# A nanobody interface on a carboxypeptidase regulatory-like domain

A serine in a β-strand lay at the centre of the site, its backbone paired with the starting nanobody and hydrophobic and acidic residues nearby. It belonged to the target, a carboxypeptidase regulatory-like domain-containing protein from Micrococcaceae. All structures and binding effects described here were computed, and none was measured.

Target sequence: MISGPEDVTMAVWGANGPIEIGANLTVRVGALSRRGESLVGRTVRVVESGGKEVARGALGEEAWPGTALLWTTIVVPVPSEPGLHSWEAHVDASTLAFSIAAVPVPAHALRVLMINTTNLENTPLPGVHVRAGHYAATTDETGRAELSVPKGTHTLHAWKQGYGRVATTMEVHADVEISLATEVLADKDPQYVREHWL

Starting nanobody: QVQLVESGGGLVQAGGSLRLSCAASGSIIRYGIVGWYRQAPGKQRELVAAIINGDKTKYADSVKGRFTLSRDNAKNTVYLQMNSLKPEDTAVYYCNVRTSRNYWGQGTQVTVSS

A model of the two together, with the target as the first chain:
Amino acid sequence: MISGPEDVTMAVWGANGPIEIGANLTVRVGALSRRGESLVGRTVRVVESGGKEVARGALGEEAWPGTALLWTTIVVPVPSEPGLHSWEAHVDASTLAFSIAAVPVPAHALRVLMINTTNLENTPLPGVHVRAGHYAATTDETGRAELSVPKGTHTLHAWKQGYGRVATTMEVHADVEISLATEVLADKDPQYVREHWL
Amino acid sequence: QVQLVESGGGLVQAGGSLRLSCAASGSIIRYGIVGWYRQAPGKQRELVAAIINGDKTKYADSVKGRFTLSRDNAKNTVYLQMNSLKPEDTAVYYCNVRTSRNYWGQGTQVTVSS
């Protein structure tokens, strides 16, 4: 017997936090008939954003403790595109959306050399905060910092109090080196501070 | 392994022009600090022009408005267009690329006669 869209109450849990691309995600899907029919063995489908089924399972015989939800475990592949994905669980005609946050795996070294060019000098600059999105490091006594970042396009920000701020965009397809320069300036540009430290 | 090769130097009369080229044997131009230095007889090597932070160009005061620095990342080549040359510009010109290593060319002579 097939239930209509409003006849099944559903829950999805276990889709916590960001998940790295290339991994599998284990979720639980629970369901309860509002009409009182048995949902034992009923098919659960997981459907990606474009409508394609990516996994299925069958509701078990016992309810989740403290509830009336029959449930099952479903293993789904993490989407290969980075970002937030809205997928659906289906039992009969009922659906419930849930989110998967797919994140890239850091795979490459991004090596930064910071140079102080005050008065046309060409000296390493230690203590510079370097950031590409959530990836960050600070330059050492030789002016060097290393970030581990995923492949792709990154905007690299560099900041040290008392020095001019730097931002540049770069492509990372393998381990890569970049040299950046700044000068002693009391640059307190509010726009740069907001953009750099967001 | 990576080498820098300068070309385009020579003898020119005051007021004339030269274009220096620096070809890199590896892909170090795009993300390095790239530029030109010069050394006149009896003087220390000095910065002439540099490209920093992607596309920002810096020039020594003595060459501003006369020299133009550019690069071609696809050809791994840096160019220095030198206009309105003066006898004071006479020097050996060196290509430089600063990455984690500091690469120097062998130098090319520029002589400006009065």
């Amino acid at each position: 017997m097939i239930s209509g869209p409003e006849d099944v109450t559903m829950a999805v849990w276990g889709a916590n936090g960001p998940i790295e691309i290339g991994a599998n995600l284990t979720v639980r899907v629970g369901a309860l008939s509002r009409r009182g029919e048995s949902l034992v063995g009923r098919t659960v489908r997981v459907v990606e954003s474009g409508g394609k089924e990516v996994a299925r399972g069958a509701l078990g015989e016992e309810a989740w403790p403290g509830t009336a939800l029959l449930w099952t475990t479903i293993v789904v592949p993490v989407p290969s595109e980075p970002g937030l994905h809205s997928w659906e669980a289906h039992v009969d005609a009922s659906t419930l959306a849930f989110s998967i946050a797919a994140v890239p795996v850091p795979a490459h070294a991004l090596r930064v050399l910071m140079i102080n060019t005050t008065n046309l000098e060409n000296t390493p600059l230690p203590g510079v905060h370097v950031r590409a999105g959530h990836y960050a490091a600070t330059t050492d006594e030789t002016g060097r910092a290393e970030l581990s970042v995923p492949k792709g396009t990154h905007t690299l920000h560099a900041w040290k109090q008392g020095y001019g701020r730097v931002a540049t965009t770069m492509e990372v397809h393998a381990d890569v080196e970049i040299s950046l320069a700044t000068e002693v300036l009391a640059d307190k540009d509010p726009q740069y501070v907001r953009e750099h430290w967001l | 392994q990576v080498q820098l090769v300068e070309s385009g130097g020579g003898l020119v009369q005051a007021g004339g022009s030269l274009r220096l080229s620096c070809a890199a044997s590896g892909s170090i131009i795009r993300y390095g600090i790239v530029g030109w230095y010069r050394q006149a007889p009896g003087k220390q090597r000095e910065l002439v022009a540099a490209i920093i932070n992607g596309d920002k160009t810096k020039y020594a005061d003595s060459v501003k408005g006369r020299f133009t620095l550019s690069r071609d990342n696809a050809k791994n080549t840096v160019y220095l267009q030198m206009n309105s040359l003066k006898p004071e510009d006479t020097a050996v010109y060196y290509c430089n690329v600063r990455t984690s290593r500091n690469y120097w060319g062998q130098g090319t002579q520029v002589t400006v006669s009065s």

Residues were numbered sequentially along each chain, without an antibody numbering scheme. Each candidate carried swaps in the nanobody and was compared with the incumbent, the best design up to that point.

## CDR1 and CDR2 along the target's strands

The first candidate combined N53S and K58D. N53 had rested against target V166, L180 and A181 and hydrogen-bonded to the A181 backbone, while K58 had hydrogen-bonded to target T117 and formed a salt bridge with E183. The pair was predicted to be severely damaging, and no reliable complex emerged. Aspartate may have been repelled by E183, although the shortening at 53 could also have contributed.

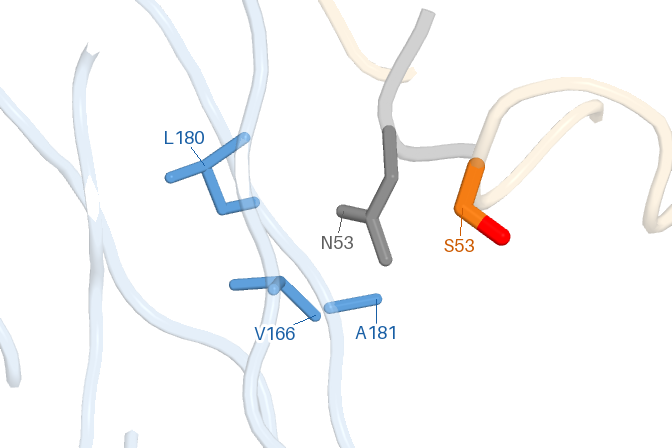
N53S beside target V166, L180 and A181, with the old side chain in gray, the new one in orange and target residues in blue. Here and below, any dashes link polar atoms that lie close in one sampled model; only those that persist from model to model count as bonds in the text.

Y31I came next, with G54T. The tyrosine had lain against target M170, V176 and I178, bonded to the E171 backbone and paired its own backbone with that of S179. G54 had only grazed target T168. Predicted affinity decreased sharply, leaving the binding mode uncertain. Isoleucine lacked both ring and hydroxyl, a plausible cause that could not be separated from the loss of glycine's flexibility.

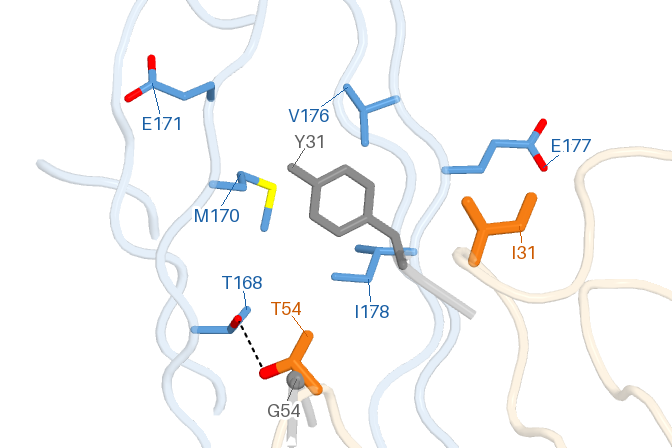
Y31I and G54T near target T168, M170, E171, V176 and I178.

Y31R and I52D replaced the same tyrosine and an isoleucine that had touched target A181. Together they were predicted to be strongly deleterious, and the model found no dependable placement. Both put charge against largely nonpolar surface, where shedding water was probably costly.

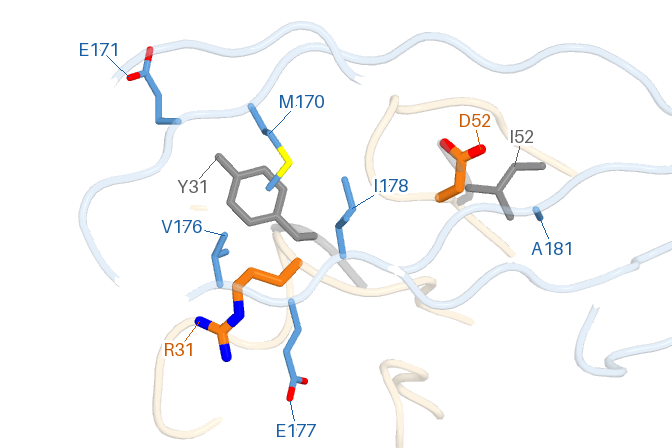
Y31R and I52D, laid onto the earlier design's pose, with target M170, V176, I178 and A181.

N53R alone exchanged the asparagine beside target V166, L180 and A181 for a long cation. A large decrease in predicted affinity followed, with no credible docking. Arginine may have been too large for a spot where a compact amide had met the target backbone.

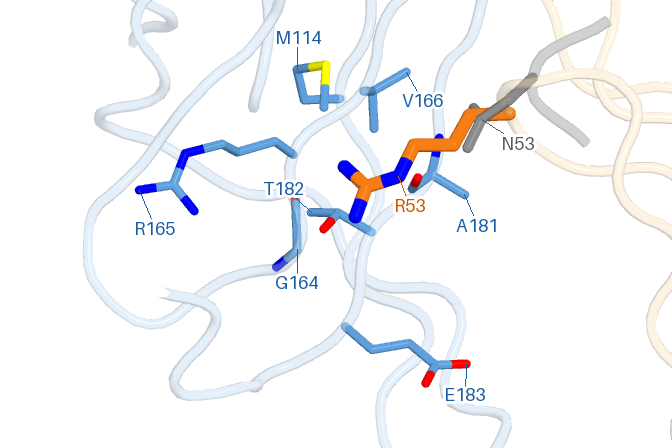
N53R, laid onto the earlier design's pose, among target R165, V166, A181 and E183.

## CDR3 over target L113 and I115

R98D reversed the charge of an arginine that had lain across target L113 and I115, hydrogen-bonded to N122 and reached S179 through its backbone. The swap was predicted to be highly damaging. No trustworthy complex remained to inspect, but a short carboxylate was presumably a poor cover for those aliphatic side chains.

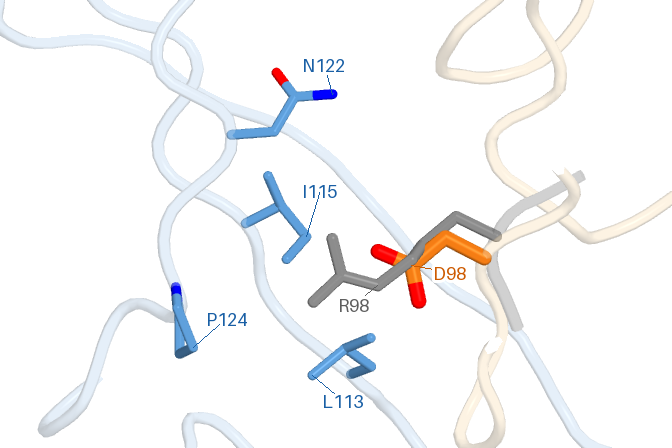
R98D with target L113, I115, N122 and P124.

R98I removed the same arginine from target L113, I115 and N122. This was predicted to be advantageous, and the candidate became the incumbent. I98 packed against I115 and N122 and kept the backbone bond to S179, though the L113 contact and the hydrogen bond to N122 disappeared. Nanobody I33 also reached target A181, and the T99 backbone bonded to S179. A compact hydrophobic residue apparently suited the patch, and the arginine's charge was dispensable.

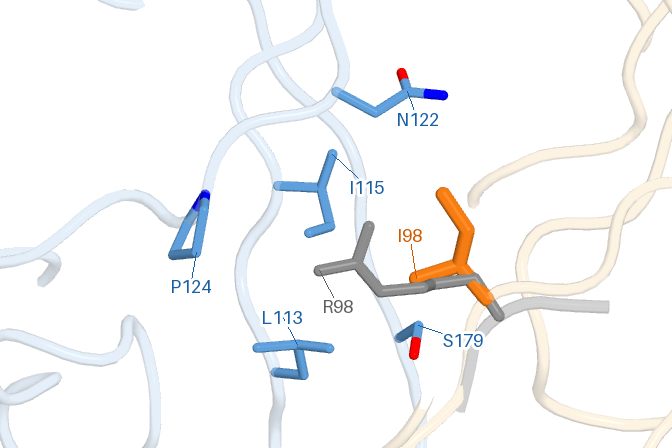
R98I with target L113, I115, N122 and S179.

## The loops around target S179

G32F and N53T were added to the R98I design. G32 had merely brushed target S179, and N53 now touched V166 and bonded to the A181 backbone. Predicted affinity decreased. F32 lay on target E177 and I178, T53 kept the asparagine's contacts, and nanobody I33, I52 and K58 gained hydrogen bonds. However, nanobody T99 lost its bond to target S179, and S100 its side-chain bond to E177. The CDR3 losses may have outweighed the gains, but neither swap could be singled out.

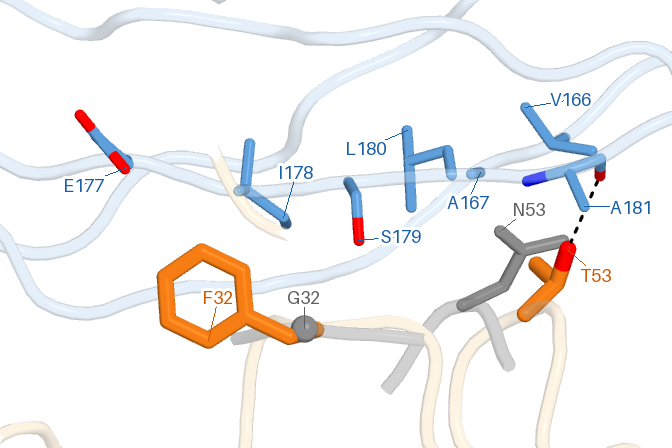
G32F and N53T with target V166, E177, I178 and A181.

Another candidate paired N96Y with I98V. N96 had scarcely met target N122, whereas I98 had covered I115 and N122. The combination was predicted to be markedly deleterious. Y96 made no better contact, V98 retained only its backbone bond to S179, and nanobody I33 left target A181, although S100 now leaned on E177. Thinner hydrophobic packing was a likely cause, whichever swap produced it.

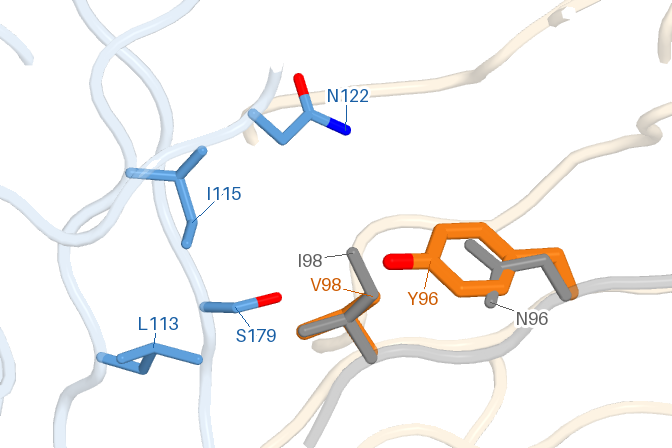
N96Y and I98V with target L113, I115, N122 and S179.

I52L moved only a branch point in the side chain facing target A181. Predicted affinity fell steeply. L52 still touched A181, and nanobody I33, N53 and K58 gained contacts, but I98 came off target I115 and T99 lost its bond to S179. Side-chain shape at 52 may have affected how the whole nanobody sat, though the local contacts did not explain so large an effect.

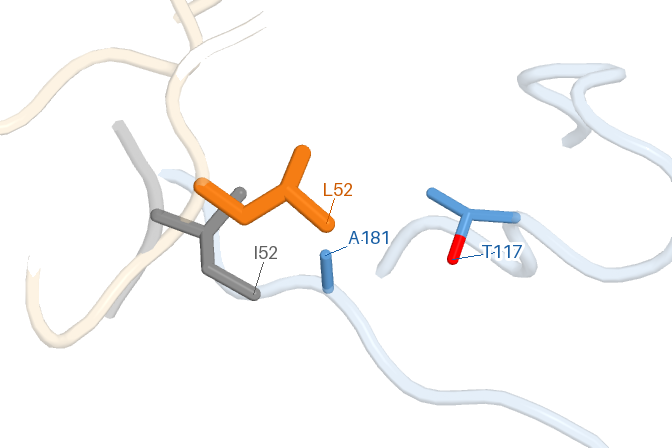
I52L beside target T117 and A181.

Y31N and N53Y traded residue types between the site on target M170, V176 and I178 and the site by V166 and A181. The exchange was predicted to be very damaging and yielded no convincing complex. It may have left the first site underfilled, the second crowded, or both.

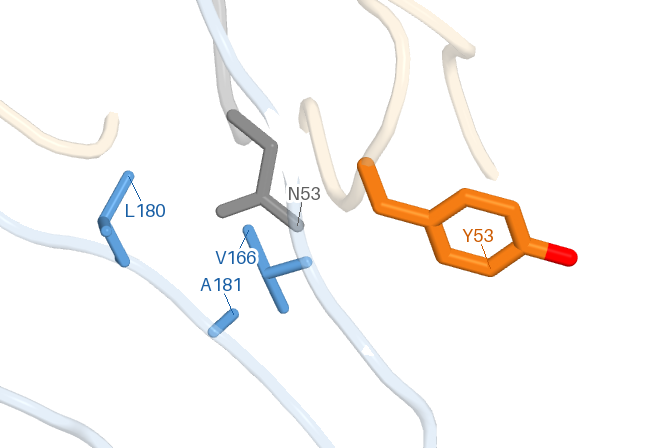
N53Y, laid onto the earlier design's pose, with target V166, L180 and A181.

Y31F was combined with S100D. The hydroxyl of Y31 had bonded to the target E171 backbone, while S100 had hydrogen-bonded to target E177 and, through its backbone, to R144. Predicted affinity dropped greatly, and the nanobody's position became uncertain. Either the missing hydroxyl or a new carboxylate beside E177 could have been responsible.

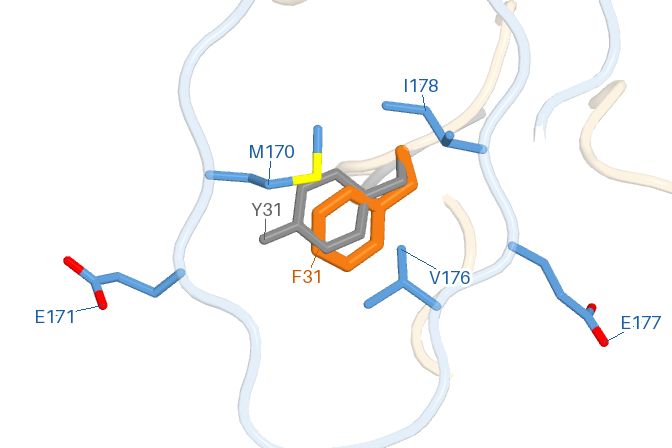
Y31F with target M170, E171, V176 and I178.

I98F enlarged the residue lying on target I115 and N122. This single swap was predicted to be strongly deleterious. The ring kept those contacts and added L113, but nanobody I33 lost target A181 and T99 lost its bond to S179. The extra bulk may have held the neighbouring loops away from the strand, so that broader local contact brought no benefit.

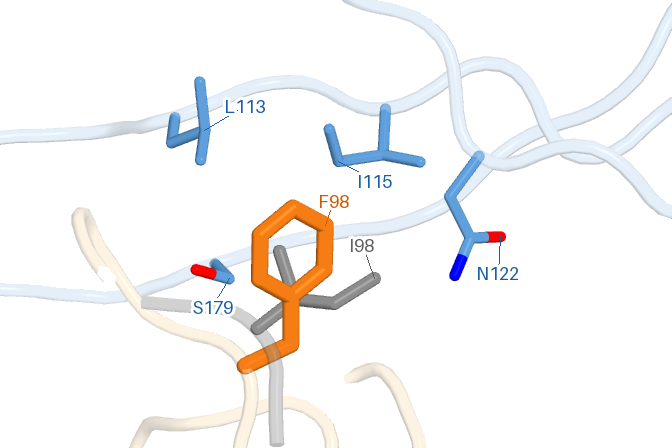
I98F with target L113, I115, N122 and S179.

I33N made a polar residue of the isoleucine nestled among target I115, S179, L180 and A181. The predicted cost in affinity was large. N33 made only a backbone bond to S179. Nanobody T99 shifted from S179 to target E177 and N53 touched A181, but these contacts apparently could not replace a central hydrophobic side chain.

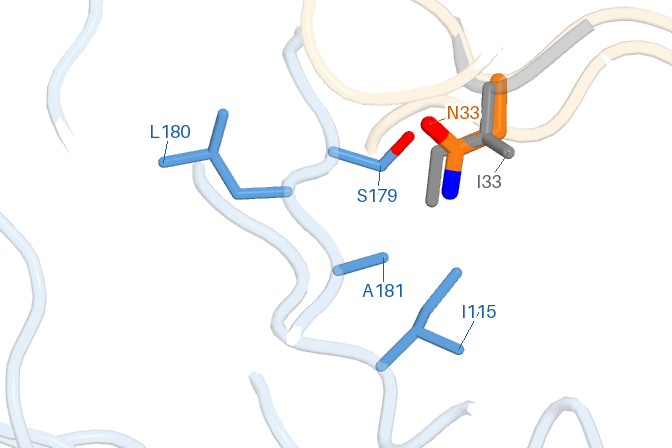
I33N with target I115, S179, L180 and A181.

I98V and S100D altered the CDR3 residues facing target I115 and N122, and R144 and E177, respectively. The pair was predicted to be severely damaging, with no well-defined complex. Both candidates carrying D100 had now behaved this way, consistent with repulsion from E177, although that swap was never tested alone.

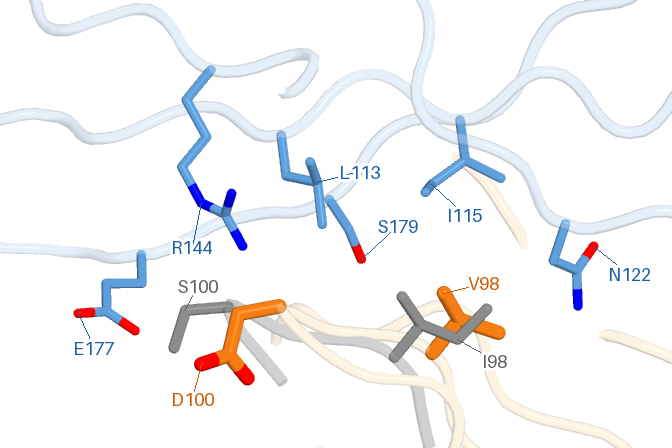
I98V and S100D with target I115, N122, R144 and E177.

G32F and I98V were then brought together, replacing the glycine that skimmed target S179 and the isoleucine on I115 and N122. Predicted affinity increased, making this the incumbent. F32 covered target E177 and I178, V98 held I115 and its backbone bond to S179, and the nanobody I33 backbone also bonded to S179. In exchange, nanobody Y31 lost target V176, T99 its bond to S179, and S100 its side-chain bond to E177.

Each swap had earlier appeared only in unfavourable pairs. A smaller residue at 98 may have accommodated the ring at 32, or the earlier partners may have been the liabilities. The same CDR3 bonds had vanished with G32F and N53T, so their loss alone could not explain that earlier result.

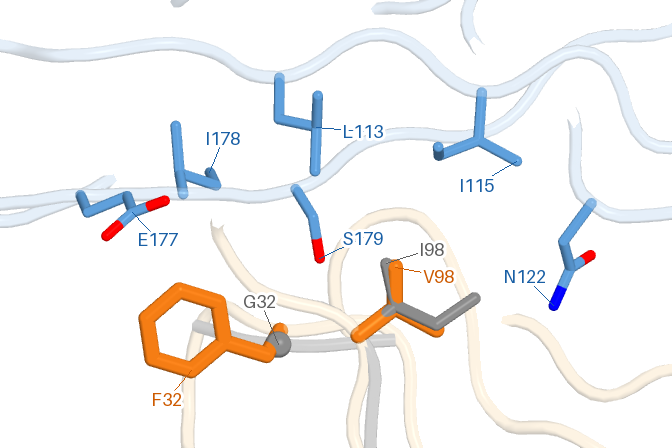
G32F and I98V with target I115, E177, I178 and S179.

## The flanks of the site

With F32 and V98 in place, Y31A truncated the tyrosine that still touched target M170 and I178 and bonded to the E171 backbone. It was predicted to be highly deleterious, and no reliable binding mode survived. As the only isolated swap at 31, it gave the clearest evidence that this side chain served as an anchor.

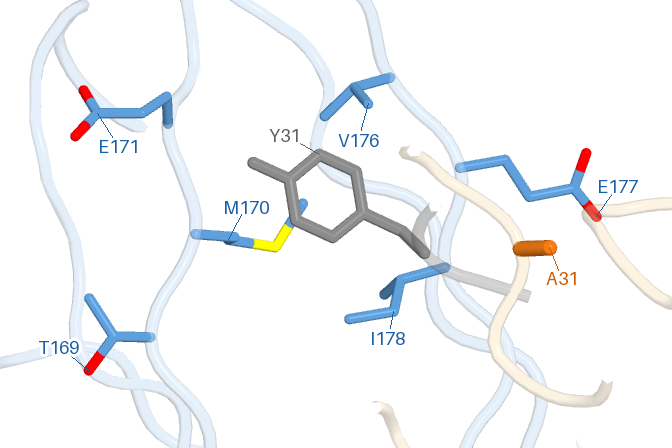
Y31A, laid onto the earlier design's pose, with target M170, E171, V176 and I178.

N96S changed a residue that no longer had any persistent target contact. The swap was predicted to be neutral and was not carried forward. Serine likewise stayed clear of the target, which probably explained why the two small polar residues were interchangeable.

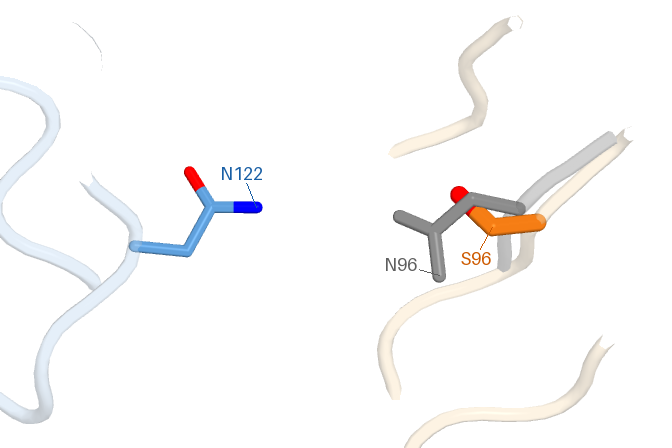
N96S near target N122.

I52H and K56N replaced the isoleucine on target A181 and a lysine with no lasting target contact. The pair was predicted to be beneficial, and both swaps were kept. H52 touched target T117 as well as A181, and nanobody K58 settled against L120, while N53 left V166. N56 remained out of contact. A flat, polar ring plausibly suited the threonine and alanine surface in a way leucine had not, but a contribution from K56N could not be excluded.

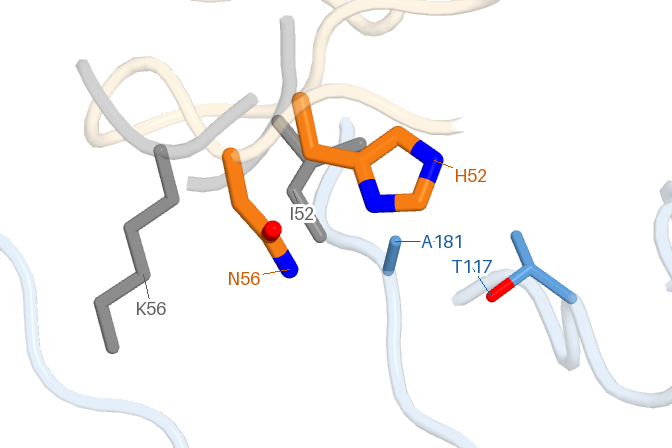
I52H and K56N, with target T117 and A181.

## The assembled interface

That candidate was the best overall. It differed from the start by G32F, I52H, K56N and R98V, with a confidently modelled interface and far higher predicted affinity.

Final nanobody: QVQLVESGGGLVQAGGSLRLSCAASGSIIRYFIVGWYRQAPGKQRELVAAIHNGDNTKYADSVKGRFTLSRDNAKNTVYLQMNSLKPEDTAVYYCNVVTSRNYWGQGTQVTVSS

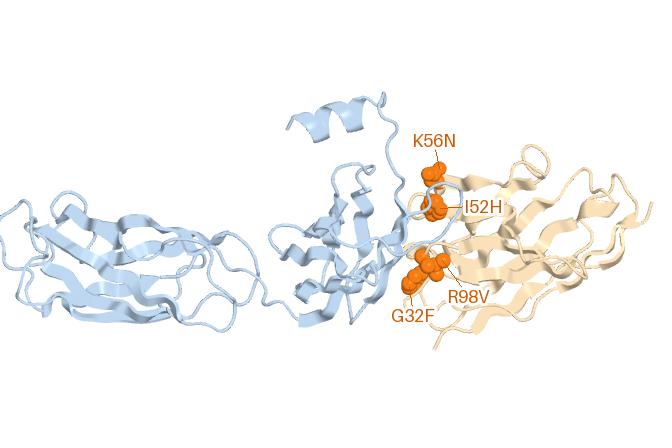
The final complex, with the target pale blue, the nanobody pale orange and side chains that differ from the start shown as orange spheres.

The predictions favoured a binder whose backbone met target S179 at positions 31, 33 and 98, with closely fitted side chains around it. These were tyrosine at 31 against target M170, I178 and the E171 backbone, hydrophobic isoleucine at 33 over I115, L180 and A181, and a compact branched residue at 98 on I115. Valine served at 98 when accompanied by phenylalanine at 32, which covered target E177 and I178.

Toward the edges, the preferred design placed histidine at 52, alongside N56, against target T117 and A181. It retained asparagine at 53, lysine at 58 opposite target E183, and serine at 100 near R144 and E177. The predictions argued against truncating Y31, making 33 polar, or using leucine at 52, arginine at 53, or aspartate or phenylalanine at 98. More tentatively, since the evidence came from paired swaps, they disfavoured acidic residues at 58 and 100, where the target presented its own glutamates.